The target was a ribonuclease P protein component from Rikenellaceae.

Target sequence: MTKVERLHTEGKKYYSYPYRLYVLDNTDGDADETVISVPKKIFKRAVKRNLVRRRTREALRHIKKECPDFAGKDILMVYTANEILEYGKIAECLSNALAKVAQGA

Starting antibody Fv, with VH and VL each numbered sequentially: VH: QVQLQESGPGLVKPSETLSLTCTVSGGSITGAFIFWTWIRQSPGKGLEWIGHILLGGITDYNPSLKSRLTISIDTSKTQFSLKLSSVTAADTAIYYCVRYNSAPPSDIWGQGTMVTVSS VL: DIQMTQSPSSLSASVGDRVTITCQASQDVSDNLNWYQQKPGKAPKLLIYDATNLQTGVPSRFSGSGSGTDFTFTISSLQPEDIATYFCQHNTYPGRAFGGGTKVEIK

Structure prediction before any mutation:
């Protein structure tokens, strides 16, 4: 079973527009993994999907730098909006979504 | 321990820019889940969220105000600020600065400062 | 924009009464709904976050319920110190609009 399949199947679910999150504790002793999924059904062009992934990764990097409480977790992030949000909106929305994960910890 | 205090002019003329500063003491002005927020309240009216600024300078503004609104943060002075341009009498309110932590949720409010827009 | 419709705008009740306040969001906000108390002359204070969770130090007579678009705030047994205006606010994107408030008085 792939990490993504395991996260989908066994992960604790969180939703905060536009992100659906699936979270597992990383108890395997390997590096924490974050997967960003941008649905091809909604964004058929790879350049659009890659733009959302890059913006999400940059926002996540900034959040993790300021909050180490996410150490020890594997996370699948599914982008569910049908439009490409500006970086500022992505960063705020990702902060809201990850705040729910931090509360649940 | 963390305390917030609003400062700025209490009287602003119509068409000018309202400028307020929130000074944060007893703690740092950083944090991944902290929303440095401005909220206002007209006398006898409800609360209105103005906007906020997050880590890295990321802002979100009330749509009704955003064309006139700038929120900024100065980490070296432990301050964040509000500028609202082209004010009218409708902008007369008590202005609060708020530290909203979203993980875990908690809030710290300033005392509020009355701003009157009048000729 | 997500709008919050809060009712009633005011109410009067006796000490010991059960008080119920409702909020309706114009769009699904999931559980992202906070309740605030504002006593006369004071800044507001967060009582309930994410629809149902009591903030630290808030008495257990306060509770919240609901998800999606319909939310309820309850004071199980009204006390004299609960005289205040109560506000809901959605805590999601876009915006973070407050409801119009409910002024609670003792009759």
């Amino acid at each position: 079973m792939t990490k993504v399949e395991r996260l989908h199947t066994e992960g604790k679910k969180y939703y905060s527009y536009p992100y659906r999150l699936y979270v597992l504790d990383n108890t395997d002793g390997d590096a924490d993994e974050t997967v960003i999924s941008v649905p091809k059904k909604i964004f058929k062009r790879a350049v659009k999907r890659n733009l959302v992934r890059r913006r999400t990764r940059e926002a996540l990097r900034h959040i993790k730098k300021e909050c180490p409480d996410f150490a020890g977790k594997d996370i699948l992030m599914v982008y569910t909006a049908n439009e490409i949000l500006e970086y500022g909106k992505i960063a705020e929305c990702l902060s809201n979504a990850l705040a729910k994960v931090a509360q649940g910890a | 321990q963390v305390q917030l205090q609003e400062s700025g002019p209490g009287l602003v003329k119509p068409s000018e820019t309202l400028s307020l500063t929130c000074t944060v003491s007893g703690g740092s002005i950083t944090g991944a889940f902290i929303f440095w927020t401005w909220i206002r309240q007209s006398p006898g009216k409800g609360l209105e969220w103005i906007g906020h600024i997050l880590l890295g300078g990321i802002t979100d503004y009330n749509p009704s105000l955003k064309s006139r609104l700038t929120i900024s943060i100065d980490t070296s002075k432990t301050q964040f600020s509000l500028k609202l341009s082209s004010v009218t009498a409708a902008d007369t309110a008590i202005y609060y600065c708020v530290r909203y932590n979203s993980a875990p949720p908690s809030d710290i409010w300033g005392q509020g400062t009355m701003v009157t827009v009048s000729s | 924009d997500i709008q919050m419709t809060q009712s009633p705008s005011s109410l009067s009740a006796s000490v010991g009464d059960r008080v119920t306040i409702t909020c309706q969001a114009s769009q699904d906000v999931s559980d992202n709904l906070n309740w605030y108390q504002q006593k006369p002359g004071k800044a507001p204070k967060l009582l309930i976050y994410d629809a149902t969770n009591l903030q630290t130090g808030v008495p257990s007579r306060f509770s919240g319920s609901g998800s999606g678009t319909d939310f309820t705030f309850t004071i199980s047994s009204l006390q004299p110190e609960d005289i205040a205006t109560y506000f809901c606010q959605h805590n999601t994107y876009p915006g973070r609009a407050f409801g119009g408030g409910t002024k609670v008085e003792i009759k």

Every structure described here, and every gain, loss or tie, was estimated by computation rather than measured.

## VH Gly31Pro

Replacing VH Gly31 with proline gave a poorer predicted binder than the starting design. The glycine, in CDR-H1, had only grazed the target's Glu66, and the mutant could not be placed reliably on the target. Losing so faint a contact hardly explained the result. Proline restricts the backbone and removes its amide hydrogen, so the loop's shape may have suffered.

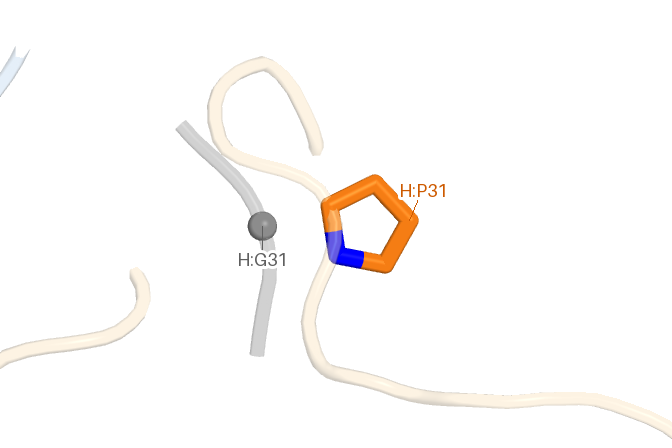
VH Gly31Pro, with no target residue near enough to be drawn; the close-ups show the old side chain in gray, the new one in orange and target residues in blue. These views use one predicted model apiece and draw its polar contacts as dashes; only those that persist from model to model count as bonds in the text.

## VL Arg96Ile

VL Arg96Ile was inferior by the score to the starting design. From CDR-L3, the arginine had formed a salt bridge with the target's Glu92 and a hydrogen bond to its Asn96. Isoleucine's hydrocarbon side chain can do neither, which probably explained the decline, although the mutant's position was too uncertain to read contacts from.

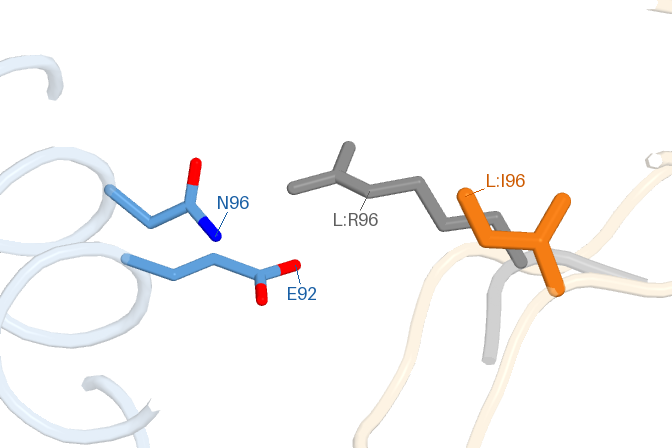
VL Arg96Ile beside the target's Glu92 and Asn96.

## VL Tyr93Gln

With VL Tyr93Gln, the antibody became a much poorer predicted binder. This CDR-L3 tyrosine had rested against the target's Lys89 and Cys93, and without it no dependable binding arrangement emerged. An aromatic ring offers a broad, rigid face to the hydrocarbon stem of a lysine, and flexible, polar glutamine was presumably a weak substitute.

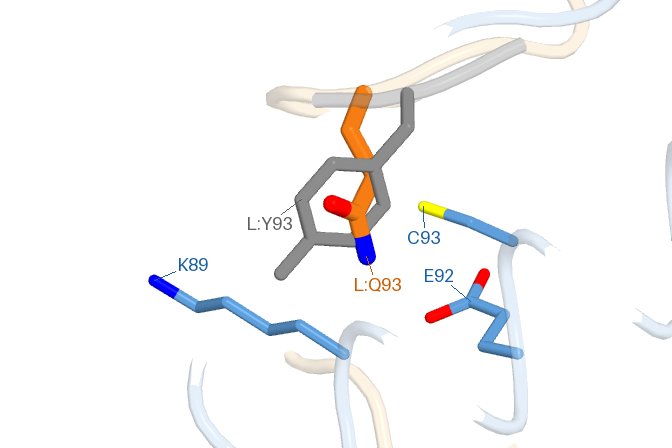
VL Tyr93Gln, overlaid on the earlier design's pose, with the target's Lys89, Glu92 and Cys93.

## VH Phe33Ser

The VH Phe33Ser mutant was far inferior by the score. The CDR-H1 phenylalanine had nestled against a hydrophobic patch made of the target's Cys67, Phe70, Leu98, Ala99 and Ala102. The modelled complex became unreliable with serine, which was probably too small and polar to cover that greasy surface.

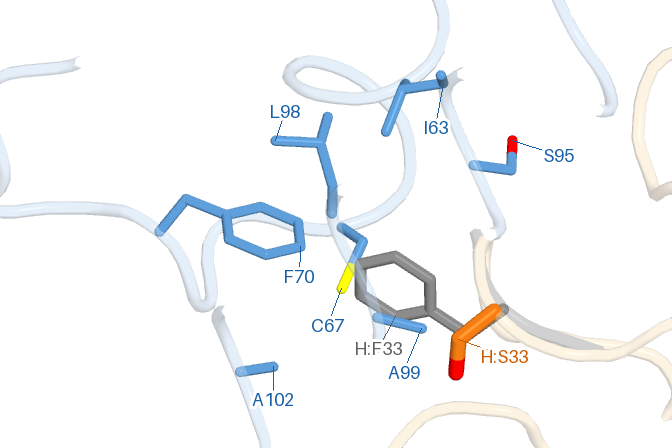
VH Phe33Ser with target residues including Cys67, Phe70, Leu98, Ala99 and Ala102.

## VH Gly56Asn

VH Gly56Asn also produced a much poorer predicted binder. The glycine, in CDR-H2, had merely brushed the target's His62, and the mutant had no trustworthy placement. The contacts did not account for so large a loss. The loop may have needed a backbone conformation best suited to glycine, or lacked room for a side chain.

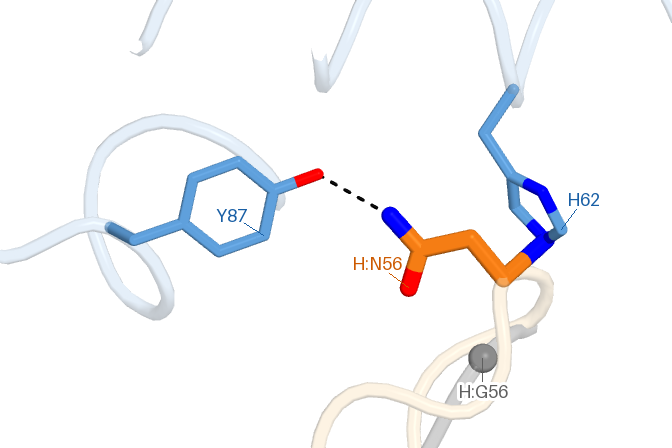
VH Gly56Asn near the target's His62 and Tyr87.

## VH Leu54Phe

VH Leu54Phe was a much better predicted binder and replaced the start as the best design so far. In CDR-H2, leucine had leaned on the target's Glu92, while phenylalanine reached both Glu92 and Ala91. Nearby, VH His52 gained packing against Glu92, and VH Leu55 against the target's Ile63. The larger, flatter side chain seemed to cover this helix more fully and help seat the rest of the loop.

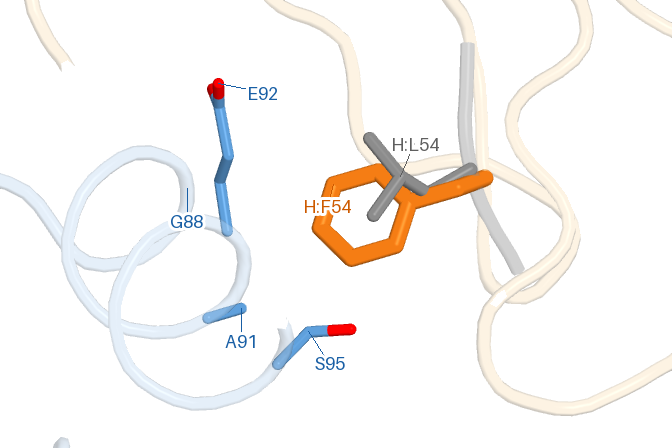
VH Leu54Phe with the target's Gly88, Ala91, Glu92 and Ser95.

## VL Thr92Phe

Adding VL Thr92Phe left the score about level with the best design so far, which carried VH Phe54. In CDR-L3, threonine had scarcely reached the target's Tyr17, whereas phenylalanine packed against it. VH Phe35 also gained contact with the target's Glu92. However, VH Pro105 left the target's Gln103, and VL Asn32 lost its hydrogen bond to the target's Lys100. Gains and losses may have cancelled, and the replacement was not kept.

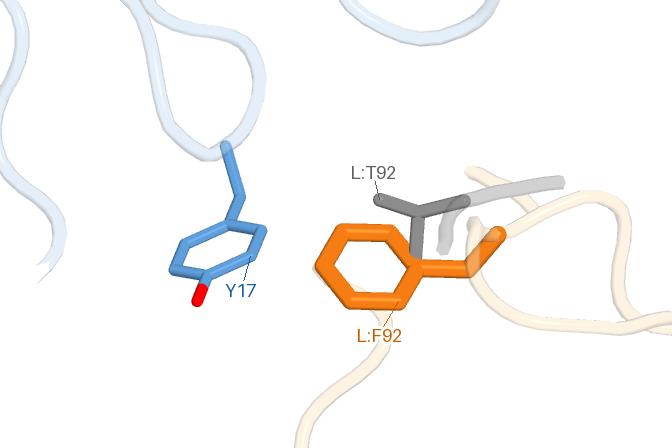
VL Thr92Phe beside the target's Tyr17.

## VL Ser30Arg

VL Ser30Arg was neither a better nor a poorer predicted binder to any clear degree, and serine stayed. Both side chains only skimmed the target's Tyr15 from CDR-L1, so the added length and charge found no evident use. The contacts of VH Phe35, VH Pro105 and VL Asn32 shifted just as in the previous mutant, suggesting that those shifts were not specific to either replacement.

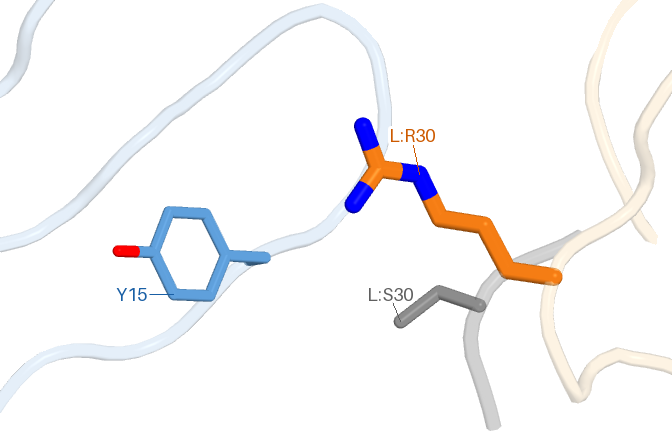
VL Ser30Arg beside the target's Tyr15.

## VL Thr92Tyr

By the score, VL Thr92Tyr roughly tied with the best design so far and was set aside. Like phenylalanine, tyrosine turned a glancing contact with the target's Tyr17 into packing. VH Phe35 again met the target's Glu92, and VL Asn32 again lost its bond to the target's Lys100. Either ring could evidently be accommodated here, but neither brought a net predicted benefit.

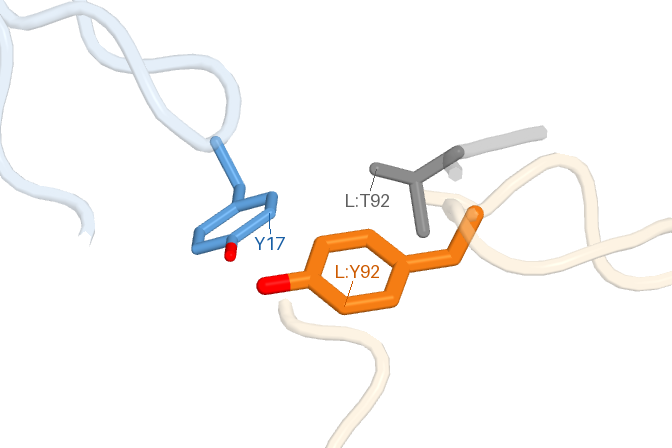
VL Thr92Tyr beside the target's Tyr17.

## VH Ala32Gly

VH Ala32Gly was superior by the score and joined VH Phe54 in the best design so far. The CDR-H1 alanine had packed against the target's Glu66 and Cys67. Glycine instead made a hydrogen bond from its own backbone to that of Glu66. VH Leu55 gained a backbone hydrogen bond to the target's His62, while VH His52 lost its packing on the target's Glu92. Removing the methyl group probably let the loop approach or turn enough for the main chains to pair.

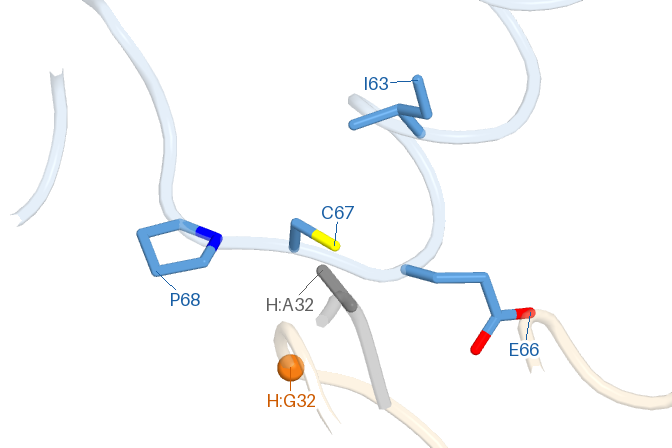
VH Ala32Gly with the target's Ile63, Glu66, Cys67 and Pro68.

## VL Tyr93Arg

Introducing VL Tyr93Arg made a much poorer predicted binder. Arginine still lay against the target's Lys89 but lost the tyrosine's contact with its Cys93. CDR-H2 changed too: VH His52 and VH Leu55 lost their hydrogen bonds to the target's Glu92 and His62, respectively, and VH Ile58 moved from the target's Gly88 to its Tyr87. A positive charge beside lysine may have been unwelcome, but the similar result with neutral glutamine pointed to the missing ring as the shared cause.

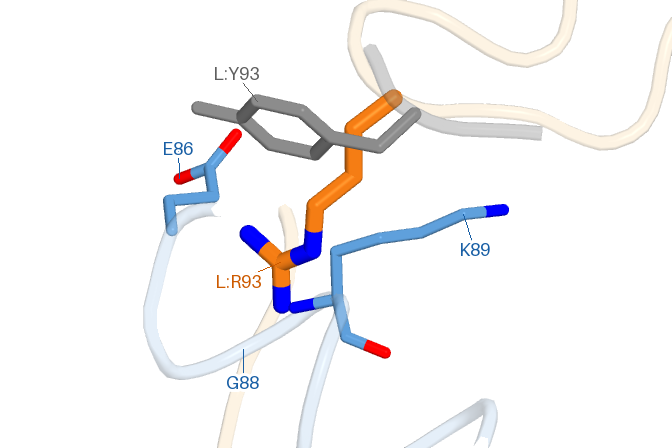
VL Tyr93Arg, with the old binder overlaid on the new pose, near the target's Glu86, Gly88 and Lys89.

## VH Phe33Tyr

The VH Phe33Tyr mutant was inferior by the score to the best design so far. Tyrosine kept contact with the target's Cys67, Leu98 and Ala99 but lost its Phe70 and Ala102. A new backbone hydrogen bond from VH Gly32 to the target's Ser95 did not make up the difference. In this setting, the added hydroxyl had no evident partner and may have shifted the ring off part of the hydrophobic patch.

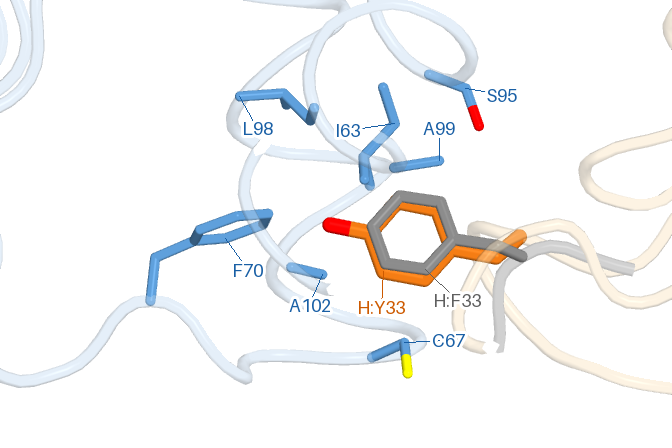
VH Phe33Tyr with target residues including Cys67, Phe70, Ser95, Leu98, Ala99 and Ala102.

## VH Asp60Asn

VH Asp60Asn yielded a better predicted binder and was carried forward with VH Gly32 and VH Phe54. The CDR-H2 aspartate had formed a salt bridge with the target's Lys89, but it had also pressed against the target's negatively charged Glu92. Asparagine donated a hydrogen bond to Glu92, and both packed against and hydrogen-bonded to the backbone of the target's Gly88 and Lys89.

Elsewhere, VH Phe35 and VH His52 gained packing on Glu92, and VH Ile58 exchanged Gly88 for the target's His62. VH Leu55 lost its backbone bond to His62, and VL Asp31 its salt bridge with the target's Lys100. Turning a repulsive acid into a similarly sized hydrogen-bond donor apparently outweighed the losses.

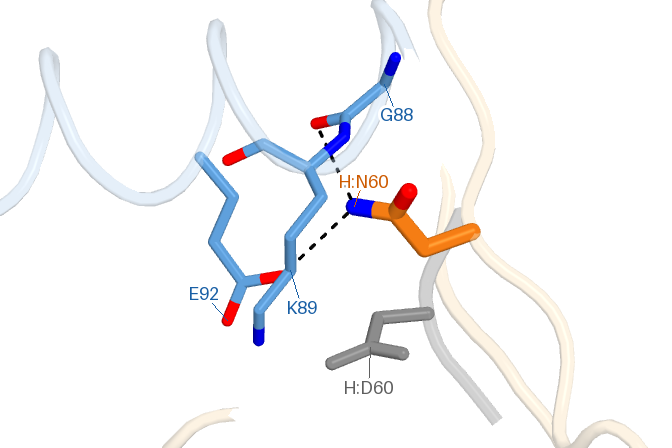
VH Asp60Asn with the target's Gly88, Lys89 and Glu92.

## VL Tyr93Arg with VH Asn60

In the design carrying VH Asn60, VL Tyr93Arg was again far inferior by the score. The tyrosine had by now settled against the target's Tyr17, Leu85 and Lys89, and the arginine mutant could not be positioned with any certainty. Although its neighbours had changed, this position still seemed to depend on aromatic packing.

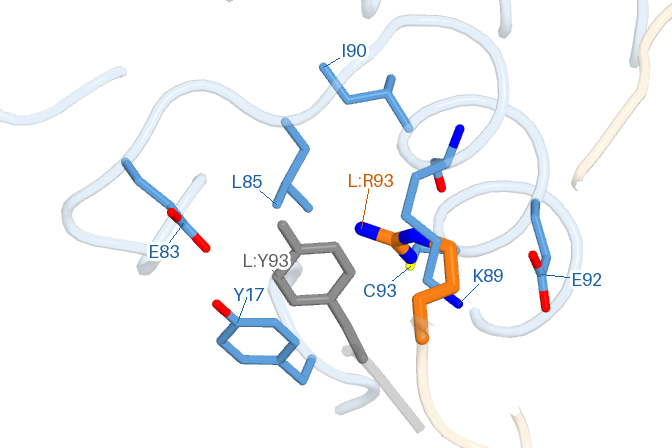
VL Tyr93Arg, overlaid on the earlier design's pose, with target residues including Tyr17, Leu85, Lys89 and Cys93.

## VH Phe35Lys

A poorer predicted binder resulted from VH Phe35Lys. The CDR-H1 phenylalanine had packed against the target's Glu92. Lysine did so too and added a hydrogen bond to the target's Asn96, but formed no salt bridge with the glutamate. VL Tyr93 meanwhile lost contact with the target's Tyr17. The cost of enclosing a charge and giving up a ring may have exceeded the value of the new bond.

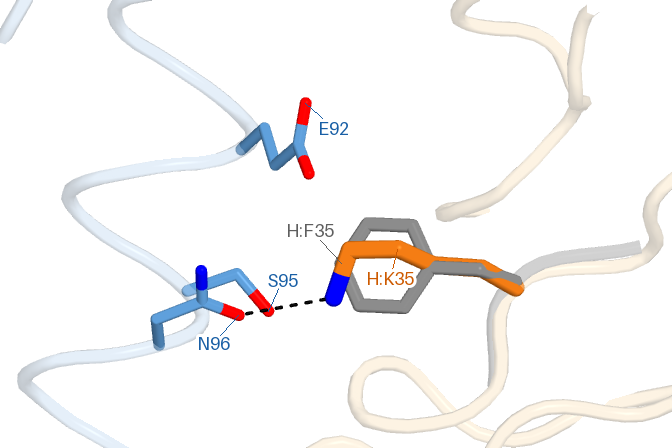
VH Phe35Lys with the target's Glu92, Ser95 and Asn96.

## VH Phe33Tyr with VH Asn60

With VH Asn60 present, VH Phe33Tyr was about equal by the score to the best design so far, and phenylalanine was retained. Tyrosine again lost the target's Phe70, but kept its Cys67, Ser95, Leu98, Ala99 and Ala102 and hydrogen-bonded to its Asp69. VL Tyr93 lost the target's Tyr17. Finding a polar partner while preserving more of the packing plausibly explained why tyrosine was tolerated this time.

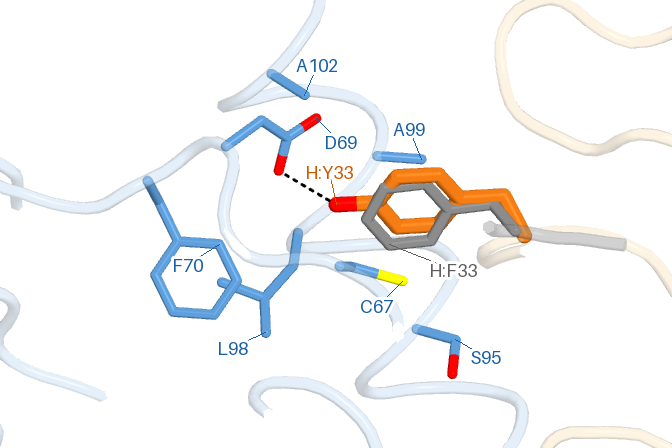
VH Phe33Tyr with target residues including Cys67, Asp69, Phe70, Leu98, Ala99 and Ala102.

## VL Pro94Ser

VL Pro94Ser proved an essentially equivalent predicted binder and was not adopted. The CDR-L3 proline had made no lasting contact with the target, and serine only grazed the target's Lys89. This position appeared to contribute little directly, despite lying next to VL Tyr93.

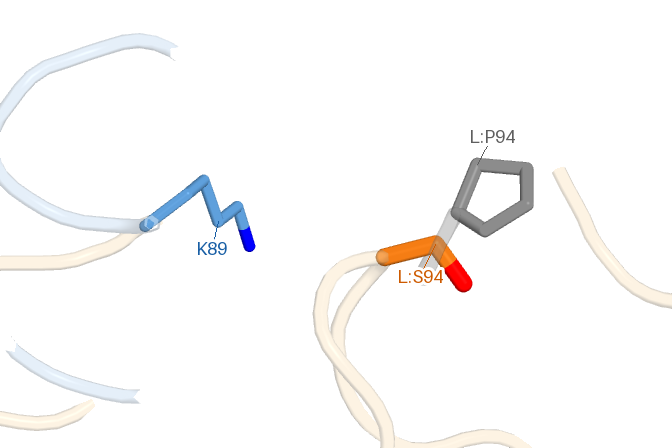
VL Pro94Ser near the target's Lys89.

## What the predictions favored

The best design overall carried VH Ala32Gly/Leu54Phe/Asp60Asn and an unchanged VL. It was a much better predicted binder than the start, with a confidently modelled interface.

Final sequence: VH: QVQLQESGPGLVKPSETLSLTCTVSGGSITGGFIFWTWIRQSPGKGLEWIGHIFLGGITNYNPSLKSRLTISIDTSKTQFSLKLSSVTAADTAIYYCVRYNSAPPSDIWGQGTMVTVSS VL: DIQMTQSPSSLSASVGDRVTITCQASQDVSDNLNWYQQKPGKAPKLLIYDATNLQTGVPSRFSGSGSGTDFTFTISSLQPEDIATYFCQHNTYPGRAFGGGTKVEIK

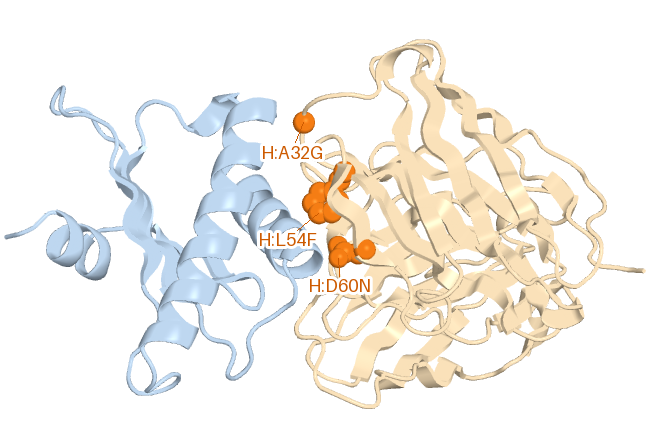
The whole final complex, with the target in pale blue, the binder in pale orange and the side chains that differ from the start as orange spheres.

The predictions favored aromatic side chains at the main packing sites. VH Phe33 covered the target's hydrophobic patch around Cys67, Phe70 and Leu98, where tyrosine at best matched it. VH Phe54 lay across the target's Ala91 and Glu92, and VL Tyr93 against its Tyr17, Leu85 and Lys89.

Around the target's Glu92, they favored a salt bridge from VL Arg96, a neutral hydrogen-bond donor at VH Asn60 and packing from VH Phe35. Near the target's Glu66 and His62, they favored glycine: VH Gly31 and Gly32 made backbone hydrogen bonds to Glu66 in the final model, and VH Gly56 did much better than asparagine.

The changes to avoid were polar or charged substitutes for the rings at VH 33, VH 35 and VL 93, loss of the arginine at VL 96, an acid at VH 60, and bulkier or stiffer residues in place of those glycines. The replacements tried at VL 30, 92 and 94 made little predicted difference, so this target appeared to want close aromatic packing, pairing of backbones and well-matched partners for Glu92 more than extra contacts at the margins.